A glutamine on a helix is the landmark of this site, with two loops of the starting nanobody (VHH) converging on it. It belongs to our target, a bacterial GIY-YIG catalytic domain-containing protein.

Target sequence: MIVKAIELRNKENLQKIKKVPGYYKWWAKRTELDIILTELNVKFDDVKSSIETKSGMFCIYVGIAVKESIRDRLNWHVNDKHTESSVKYGTLSTLRQSIASIVAHNQYDKEATDNFIDKLEVEYFFNDNPIKSTDAKNELTDIEKQLLQEHLRVLNIRDNNHPCAKEIKKELKRLRKISKNTAIA

Starting nanobody: EVQLVESGGGLVQPGGSLTLSCAASGSISGFLSMAWYRQAPGKKRELVAGILSVGFTRYMDSVKGRFTISRDNAKNSVYLQMNSLRAEDTAVYYCTALAVIPSESRIITYWGQGTLVTVSS

This is the structural model for those sequences.
């Protein structure tokens, strides 16, 4: 299933997503990908063969929902609040931390973050068999490892060991650190 | 329809070796992960070894150094080389394959019927 991220601001649309484990991919148009790559000092031609492409869209981020459901994880990424506490202690959605750092250089800027996220699409896949088992956790962890090795996911930091990711992760971490300490206007 | 066909089980003496094979048939273009599970009578099913299509492997602790998992992605096949076999390795061994089914927005794990391995004098 693939949906526009902006649709998940509507609680009724969010509740149509099953409360089960699984994994998801975040897709961007070339325009949004170029904004990301420019801020990370990366040329598209240097990485284009490593980025997963589908129907003119580029996969920029992947994740799994093991203990929490796909519904809970997507709600966290789309609707999380940028509070002093969530920014200071790093409990803000990891996707939102990265996007706010890239587009606004300011993790307190929810509006700029929302405007960028609203241009994205999310694709998700359910793992509803077996539910809440050790086998399901192992399967999803394996899937995440596979997805991170197959293609360069420019916004994934944790457990991202793709050969092209080292310098990208370093720059993204630098931007996140700087944008976390930006003075509130 | 996906079918997993295991072969290579049998009776072997302690310290012996055995190679299990599993071939997947059907219209699936590939699997993210293939694995071997085993279940002895009265025990829980346990993961023995797994291998991702990108080549990463993992093993349960008791088989590390003795068992080797490998796969042939072009043939959708997985192999388990079992060396230095012990009585506690006696079990039914099951092949598994993990696929993403995009049209259903689901992950599916296929299971073989199992092949018996008996390690006995």
């Amino acid at each position: 299933m693939i949906v526009k991220a902006i649709e998940l601001r509507n609680k009724e649309n969010l509740q149509k997503i099953k409360k089960v484990p699984g994994y998801y991919k975040w897709w961007a148009k070339r325009t949004e990908l170029d904004i990301i790559l420019t801020e990370l000092n990366v040329k598209f031609d240097d990485v284009k063969s490593s980025i997963e492409t589908k129907s003119g869209m580029f996969c920029i981020y992947v994740g799994i929902a093991v203990k929490e459901s796909i519904r809970d994880r997507l709600n966290w990424h789309v609707n999380d609040k940028h509070t002093e506490s969530s920014v200071k202690y790093g409990t803000l959605s990891t996707l939102r931390q990265s996007i706010a750092s890239i587009v606004a250089h300011n993790q307190y800027d929810k509006e700029a973050t929302d405007n960028f996220i609203d241009k994205l699409e999310v694709e998700y896949f359910f793992n509803d068999n077996p539910i809440k088992s050790t086998d399901a956790k192992n399967e999803l962890t394996d899937i995440e490892k596979q997805l991170l090795q197959e293609h360069l996911r420019v916004l994934n930091i944790r457990d991202n060991n793709h050969p092209c990711a080292k310098e990208i992760k370093k720059e993204l971490k630098r931007l996140r650190k700087i944008s976390k300490n930006t003075a509130i206007a | 329809e996906v079918q997993l066909v295991e072969s290579g089980g049998g009776l072997v003496q302690p310290g012996g070796s055995l190679t299990l094979s599993c071939a997947a048939s059907g219209s699936i273009s590939g699997f993210l992960s293939m694995a071997w599970y085993r279940q002895a009578p009265g025990k829980k099913r346990e993961l023995v070894a797994g291998i991702l299509s990108v080549g990463f492997t993992r093993y349960m602790d008791s088989v590390k150094g003795r068992f080797t998992i490998s796969r042939d992605n072009a043939k959708n096949s997985v192999y388990l080389q079992m060396n230095s076999l012990r009585a506690e390795d006696t079990a039914v061994y099951y092949c598994t394959a993990l696929a993403v089914i995009p049209s259903e927005s689901r992950i599916i794990t296929y299971w073989g019927q199992g092949t018996l391995v008996t390690v006995s004098s």

Numbering runs sequentially along each chain, not by an antibody scheme. The glutamine is target Gln146, met by the binder's CDR1 and CDR2, while CDR3 pairs backbone to backbone with a strand at target Phe126. Every interface here is generated by a model, and every effect on binding is predicted from it rather than measured. We compare each mutant with the template, meaning the best design so far.

The first mutant swaps binder arginine 58 to serine in CDR2. The arginine touches target Asn138 and forms a salt bridge with Asp142. All told, the variant is predicted to bind about the same, so the template stays. Serine makes no steady contact, which suggests the bridge is dispensable in this setting.

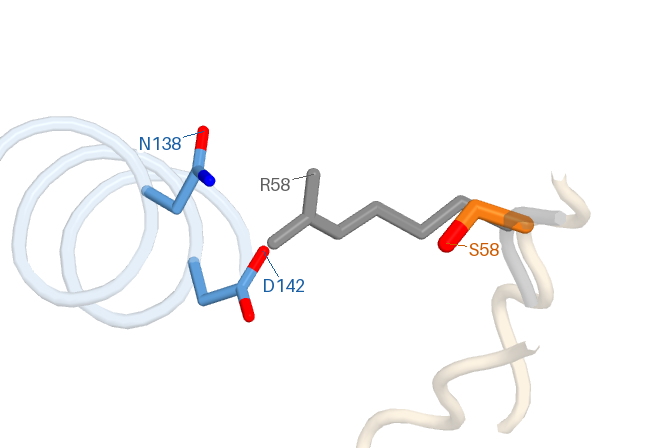
Arginine 58 (old, gray) to serine (new, orange), with target Asn138 and Asp142 in blue. Each close-up shows one of several predicted models, with close polar atoms joined by dashes; only those that persist from model to model count as bonds in the text.

Next is binder threonine 109 to phenylalanine, in CDR3, where the threonine hydrogen-bonds to target Glu139. Evaluated for its predicted effect on binding, the swap is unfavorable and is dropped. The ring rests against Glu139, and binder Leu98 loses touch with that residue. A carboxylate probably prefers a hydroxyl to a greasy neighbor.

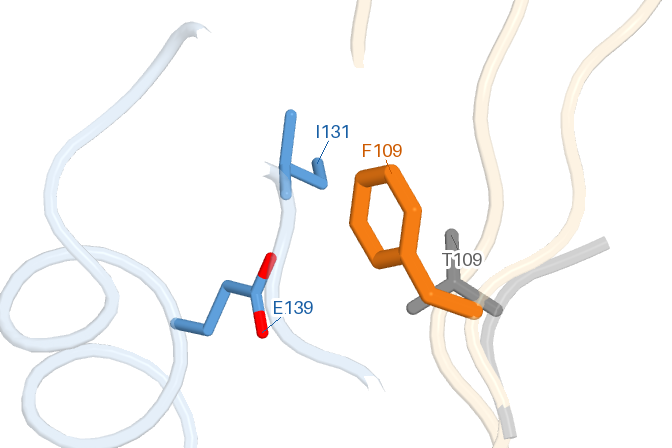
Threonine 109 to phenylalanine, with target Ile131 and Glu139.

Now take binder serine 105 to valine. This CDR3 serine touches target Met1, hydrogen-bonds to its backbone, and pairs with the backbone of Phe126. The mutant roughly matches the template in predicted binding and is not kept. Valine loses the Met1 bond but keeps the pairing and lies against Met1, Tyr124 and Phe126, apparently an even trade.

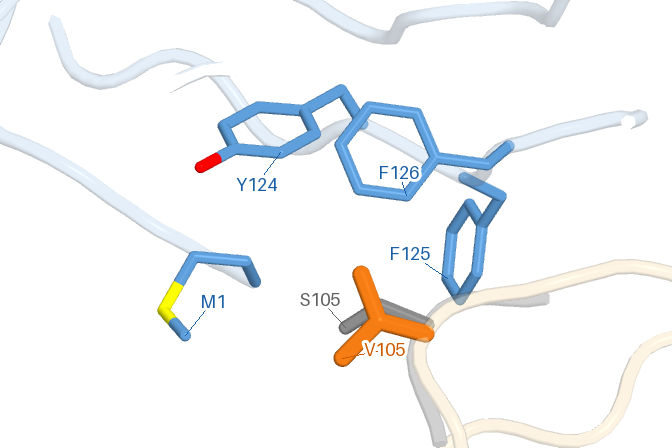
Serine 105 to valine, with target Met1, Tyr124 and Phe126.

Two CDR3 swaps come together: valine 100 to tryptophan and arginine 106 to phenylalanine. The valine sits against target Tyr23 and Phe125, and the arginine bridges to Asp128. If the binder undergoes both, the complex is expected to form far less readily, so neither is kept. The model gives no reliable placement for this mutant. Crowding is plausible, but we cannot blame either swap alone.

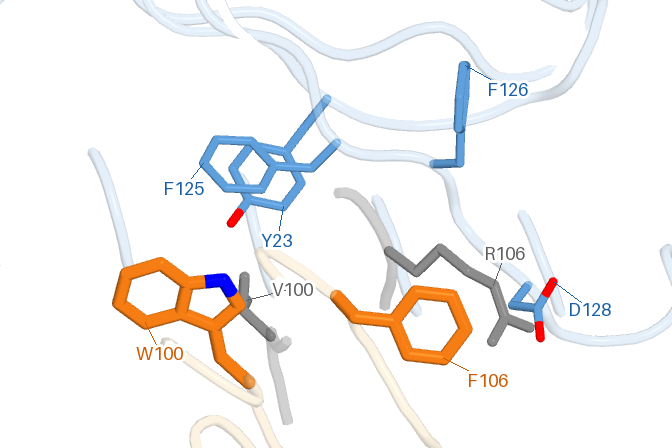
Valine 100 to tryptophan and arginine 106 to phenylalanine, with target Tyr23, Phe125 and Asp128.

In CDR2, consider phenylalanine 56 to alanine. The ring lies on Lys145 and Gln149 of the target helix. All told, this variant is predicted to bind more strongly, and it becomes the template. Alanine only grazes those residues, while binder Val54 gains target Glu150 and binder Leu32 leaves target Gln146. Removing a bulky ring from polar neighbors may let the loop settle better.

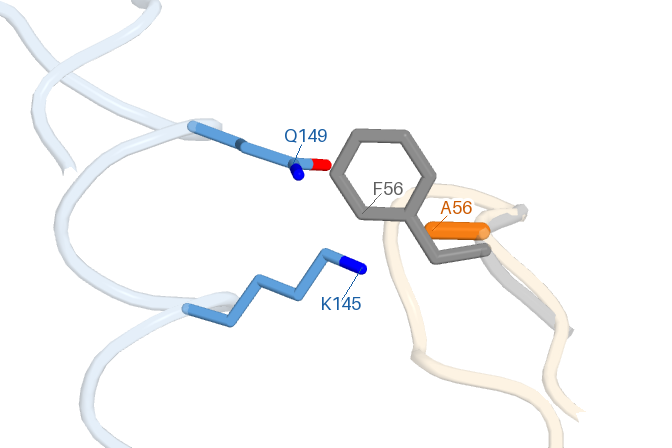
Phenylalanine 56 to alanine, with target Lys145 and Gln149.

Binder leucine 98 to alanine changes a CDR3 residue that contacts target Glu139 and Ile143. On predicted binding, the call is strongly unfavorable, and leucine stays. Alanine hardly reaches Glu139, and binder Ile107 loses its packing against target Phe126. In this template, leucine seems to support the surrounding fit.

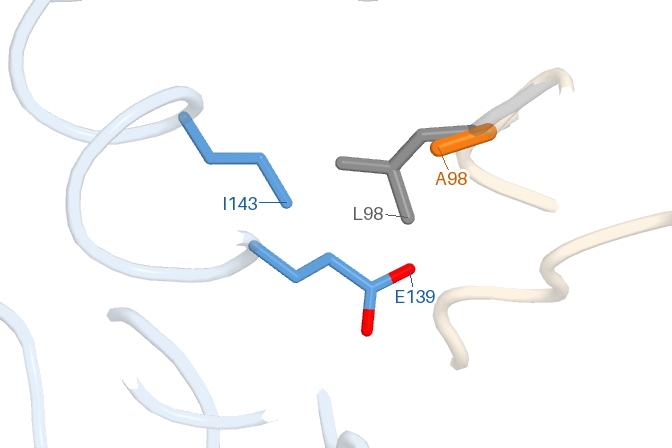
Leucine 98 to alanine, with target Glu139 and Ile143.

Binder valine 100 to leucine lengthens the side chain that meets target Tyr23 and Phe125. The mutant is predicted to underperform the template by a wide margin and is discarded. Leucine touches the same rings, so the contacts do not explain the loss, though space here may be tight.

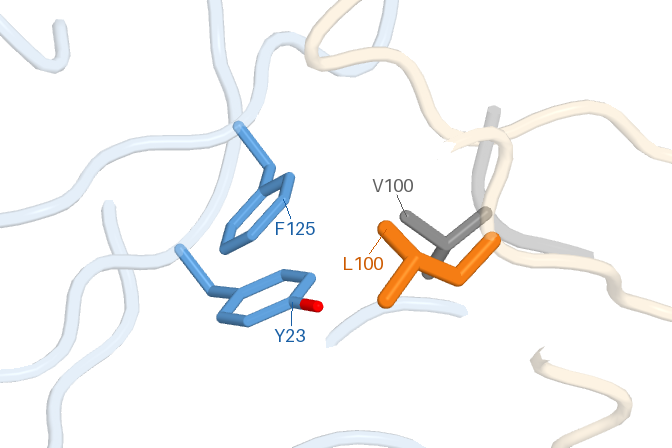
Valine 100 to leucine, with target Tyr23 and Phe125.

Then comes isoleucine 107 to leucine in CDR3. The isoleucine nestles among target Tyr23, Phe126, Asn127 and Ile143 and pairs with the Phe126 backbone. With this swap, the complex is expected to form less readily, so the template stands. Leucine keeps the pairing but loses the packing against Phe126, and binder Arg58 loses a hydrogen bond to the backbone of target Asn138. The position of the branch apparently matters in this version of the loop.

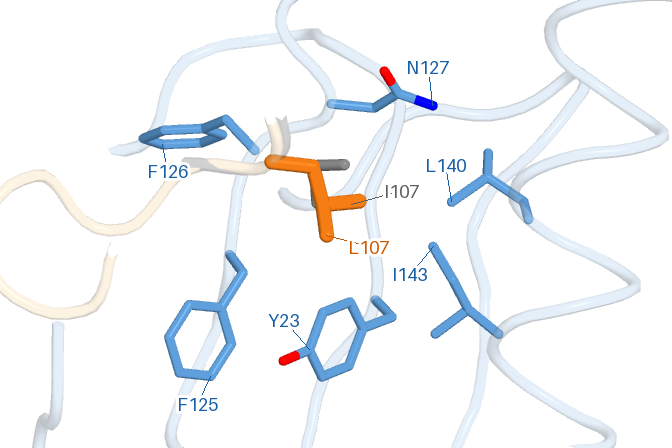
Isoleucine 107 to leucine, with target Tyr23, Phe126, Asn127 and Ile143.

Another mutant combines binder valine 54 to isoleucine with leucine 98 to valine. Val54, in CDR2, hydrogen-bonds through its backbone to target Gln146 and touches Gln146, Gln149 and Glu150; Leu98 meets target Glu139 and Ile143. All told, predicted binding is weaker, and both swaps are dropped. Ile54 loses the hydrogen bond and Glu150, while Val98 loses Ile143. Binder Arg58 also gives up its bond to Asn138, and Ile107 its packing against Phe126. Either swap could be responsible.

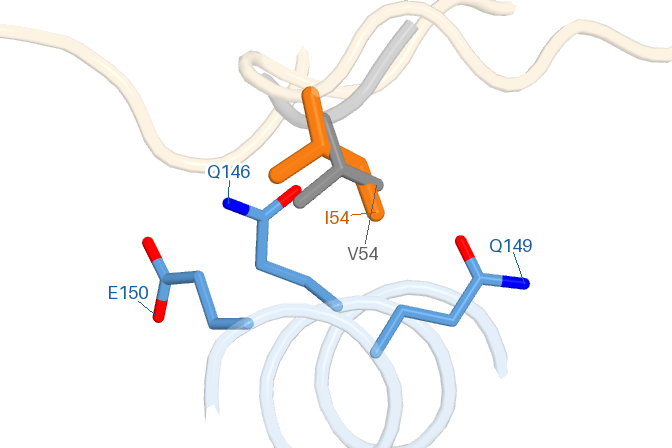
Valine 54 to isoleucine, with target Gln146, Gln149 and Glu150.

Now pair binder valine 100 to proline with isoleucine 107 to leucine. Both old residues touch target Tyr23; the valine also meets Phe125, and the isoleucine Phe126, Asn127 and Ile143. The predicted effect on binding is favorable, and both swaps enter the template.

Pro100 keeps Phe125, while Leu107 keeps Tyr23, Asn127 and the backbone pairing. Binder Tyr37, Ala56 and Pro102 gain target Ile131, Lys145 and Phe125 respectively, although binder Arg58 and Thr109 lose hydrogen bonds. Since leucine alone is unfavorable, proline probably makes the difference, directly or by accommodating the leucine. Its ring restricts the backbone and may reshape the loop.

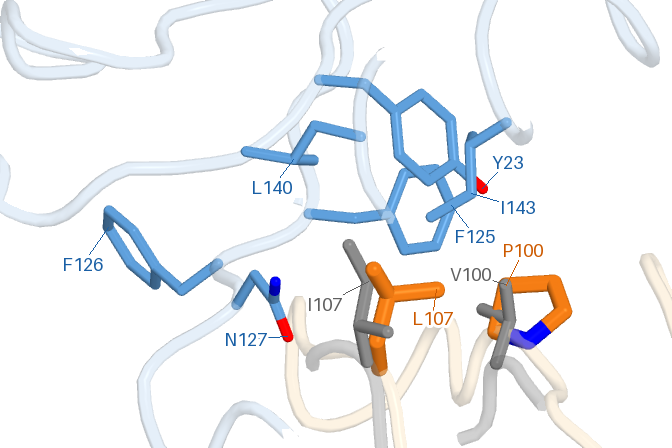
Valine 100 to proline and isoleucine 107 to leucine, with target Tyr23, Phe125, Phe126 and Asn127.

Binder arginine 106 to lysine alters a residue that touches target Phe126 and bridges to Asp128. The mutant about matches the template in the prediction, and arginine stays. Lysine merely brushes Phe125 and Phe126, so the salt bridge seems to add little.

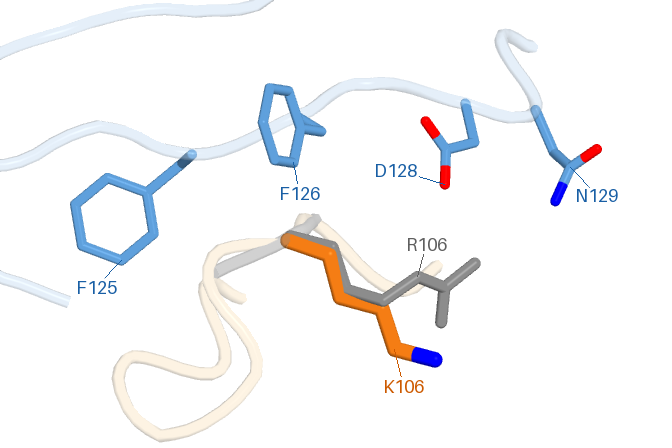
Arginine 106 to lysine, with target Phe125, Phe126 and Asp128.

Back in CDR2, take leucine 52 to methionine. The leucine lies across target Asp142, Lys145 and Gln146. If the binder undergoes this swap, the complex is expected to form much less readily, so it is dropped. Methionine misses Lys145, as does binder Ala56, and binder Thr109 leaves target Ile131. Binder Val54 loses its backbone bond to Gln146, while Leu32 and Ser53 gain bonds to it. Branched leucine may seat the loop in a way flexible methionine cannot.

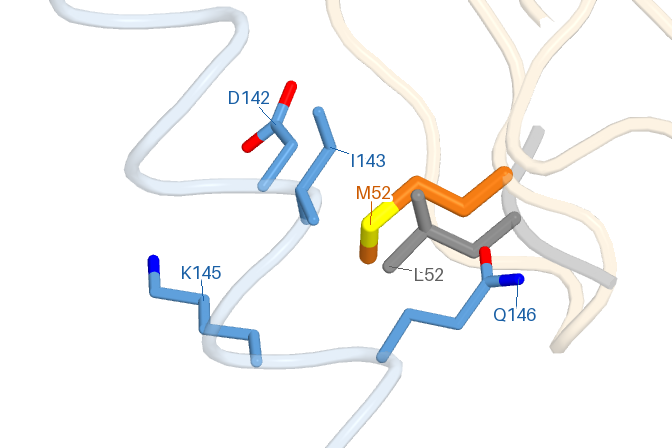
Leucine 52 to methionine, with target Asp142, Lys145 and Gln146.

Binder arginine 58 to glycine removes the side chain that touches target Asn138 and bridges to Asp142. All told, the variant is predicted to bind far more weakly and is discarded. Glycine has no lasting contact. Binder Leu52 loses target Lys145, and Val54 loses Glu150 and its Gln146 bond, though binder Leu32 and Ser53 gain hydrogen bonds. Serine loses the bridge harmlessly, so glycine's flexibility is a likelier cause, but the templates also differ.

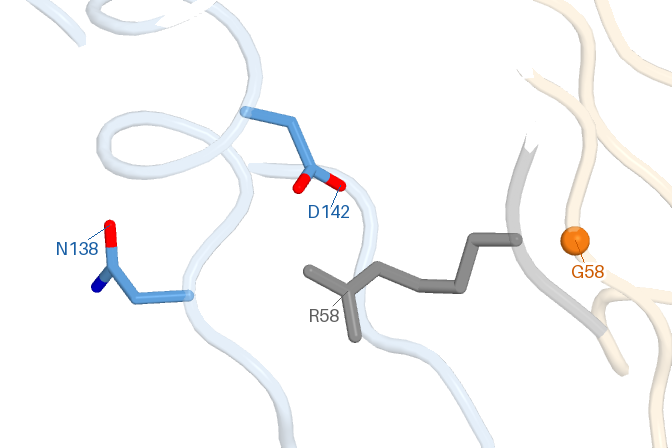
Arginine 58 to glycine, with target Asn138 and Asp142.

Consider binder serine 105 to asparagine. The serine now touches target Met1 and Tyr124 and bonds to the backbones of Met1 and Phe126. For predicted binding the call is neutral, and serine stays. Asparagine adds a bond to the Tyr124 backbone and packing against Phe126, perhaps only repaying the cost of stripping water from its amide.

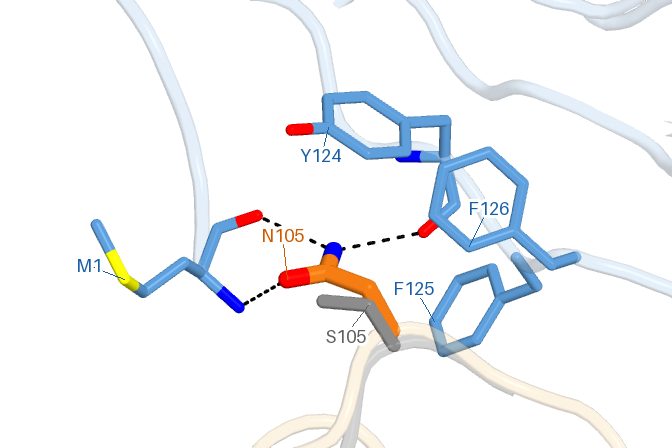
Serine 105 to asparagine, with target Met1, Tyr124 and Phe126.

Binder leucine 98 to alanine comes up again, with the leucine still against target Glu139 and Ile143. The mutant is predicted to outbind the template and replaces it. Alanine only skims Ile143, but binder Leu107 now reaches that residue; binder Ala56 and Arg106 loosen from target Lys145 and Phe126. With Pro100 and Leu107 present, the loop can apparently use the vacated space. The same swap can have opposite effects in different templates.

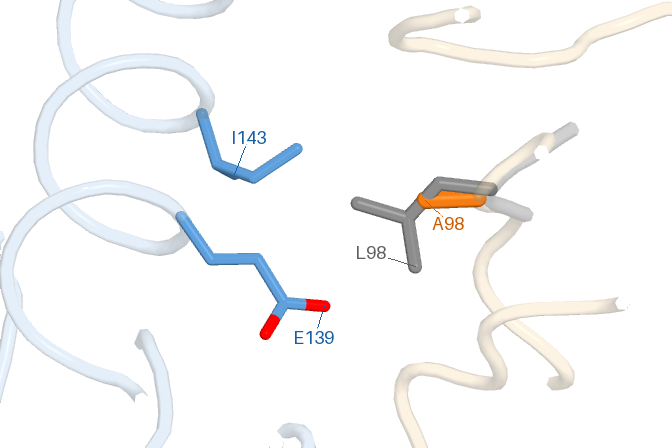
Leucine 98 to alanine, with target Glu139 and Ile143.

Next, binder leucine 32 to glutamine accompanies alanine 98 to phenylalanine. The CDR1 leucine contacts target Ile143 and Gln146, and the alanine lightly meets Ile143. With both swaps, the complex is expected to form far less readily, and the template stands. No trustworthy arrangement emerges. A polar amide or a bulky ring beside Ile143 could each be at fault.

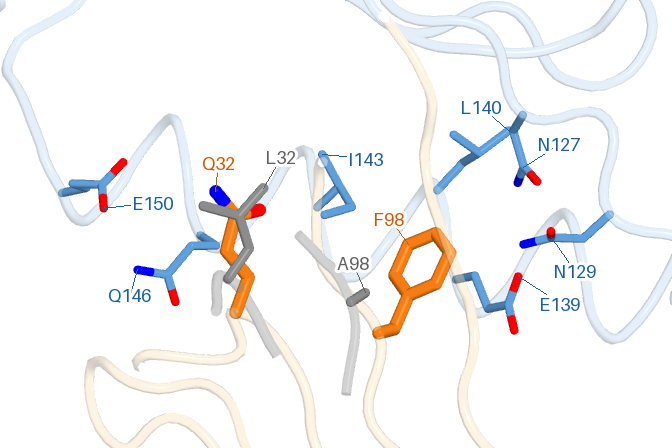
Leucine 32 to glutamine and alanine 98 to phenylalanine, with target Glu139, Ile143 and Gln146.

Take binder valine 54 to tyrosine with arginine 106 to lysine. The valine bonds to target Gln146 and also touches Gln149 and Glu150; the arginine bridges to Asp128. All told, predicted binding is much weaker, and neither is kept. Tyrosine loses the backbone bond and Glu150, lysine loses the bridge, and binder Ser53 gains a bond to Gln146. Lysine's earlier neutrality casts suspicion on tyrosine.

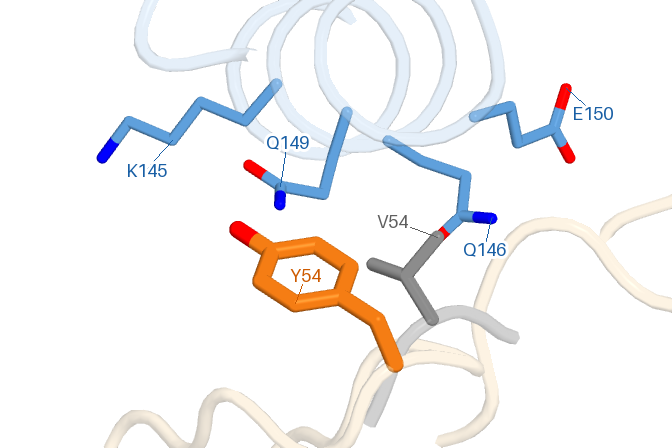
Valine 54 to tyrosine, with target Gln146, Gln149 and Glu150.

Binder valine 54 to tyrosine then appears alone, starting from the same contacts with target Gln146, Gln149 and Glu150. Its predicted effect on binding is strongly unfavorable, and valine stays. The backbone bond and Glu150 are lost again, Ser53 again gains its bond, and binder Leu52 leaves target Lys145. Tyrosine is enough to cause the loss, probably because its bulk displaces CDR2.

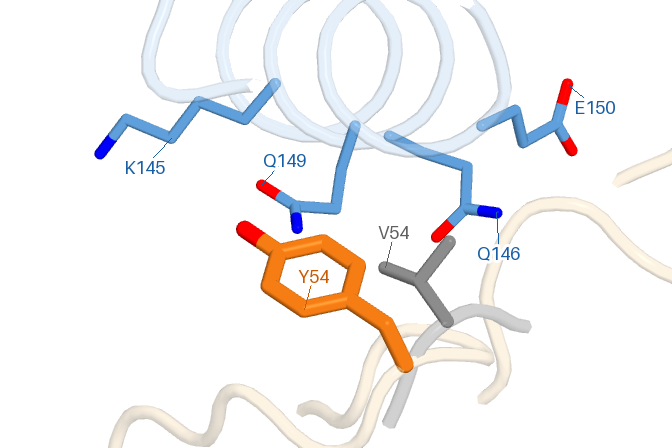
Valine 54 to tyrosine, with target Lys145, Gln146, Gln149 and Glu150.

The best design overall carries phenylalanine 56 to alanine, leucine 98 to alanine, valine 100 to proline and isoleucine 107 to leucine. It is predicted to bind far better than the start, and its interface is modelled with confidence.

Final sequence: EVQLVESGGGLVQPGGSLTLSCAASGSISGFLSMAWYRQAPGKKRELVAGILSVGATRYMDSVKGRFTISRDNAKNSVYLQMNSLRAEDTAVYYCTAAAPIPSESRLITYWGQGTLVTVSS

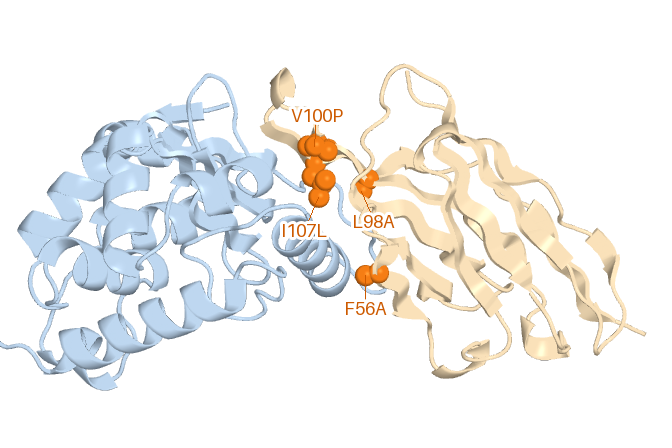
The final complex, with the target pale blue, the binder pale orange and the changed side chains as orange spheres.

What does this target want? Along its helix, the predictions favor a closely seated binder CDR2: leucine at 52, a small residue at 56, and valine at 54 with its backbone bonded to target Gln146. Along its strand, they favor a CDR3 with proline at 100 against target Phe125 and with residues 105 and 107 paired to the Phe126 backbone. Leucine at 107 and alanine at 98 are favored only in designs that contain that proline. Around this core, binder Leu32 meets target Ile143, binder Tyr37 and Trp111 meet Ile131, and Thr109 offers a hydrogen bond to Glu139.

The predictions tolerate serine, valine or asparagine at binder position 105, and suggest that the salt bridges from 58 and 106 can each be spared. They argue against larger side chains at 54, leucine and possibly tryptophan at 100, phenylalanine at 109, methionine at 52 and glycine at 58.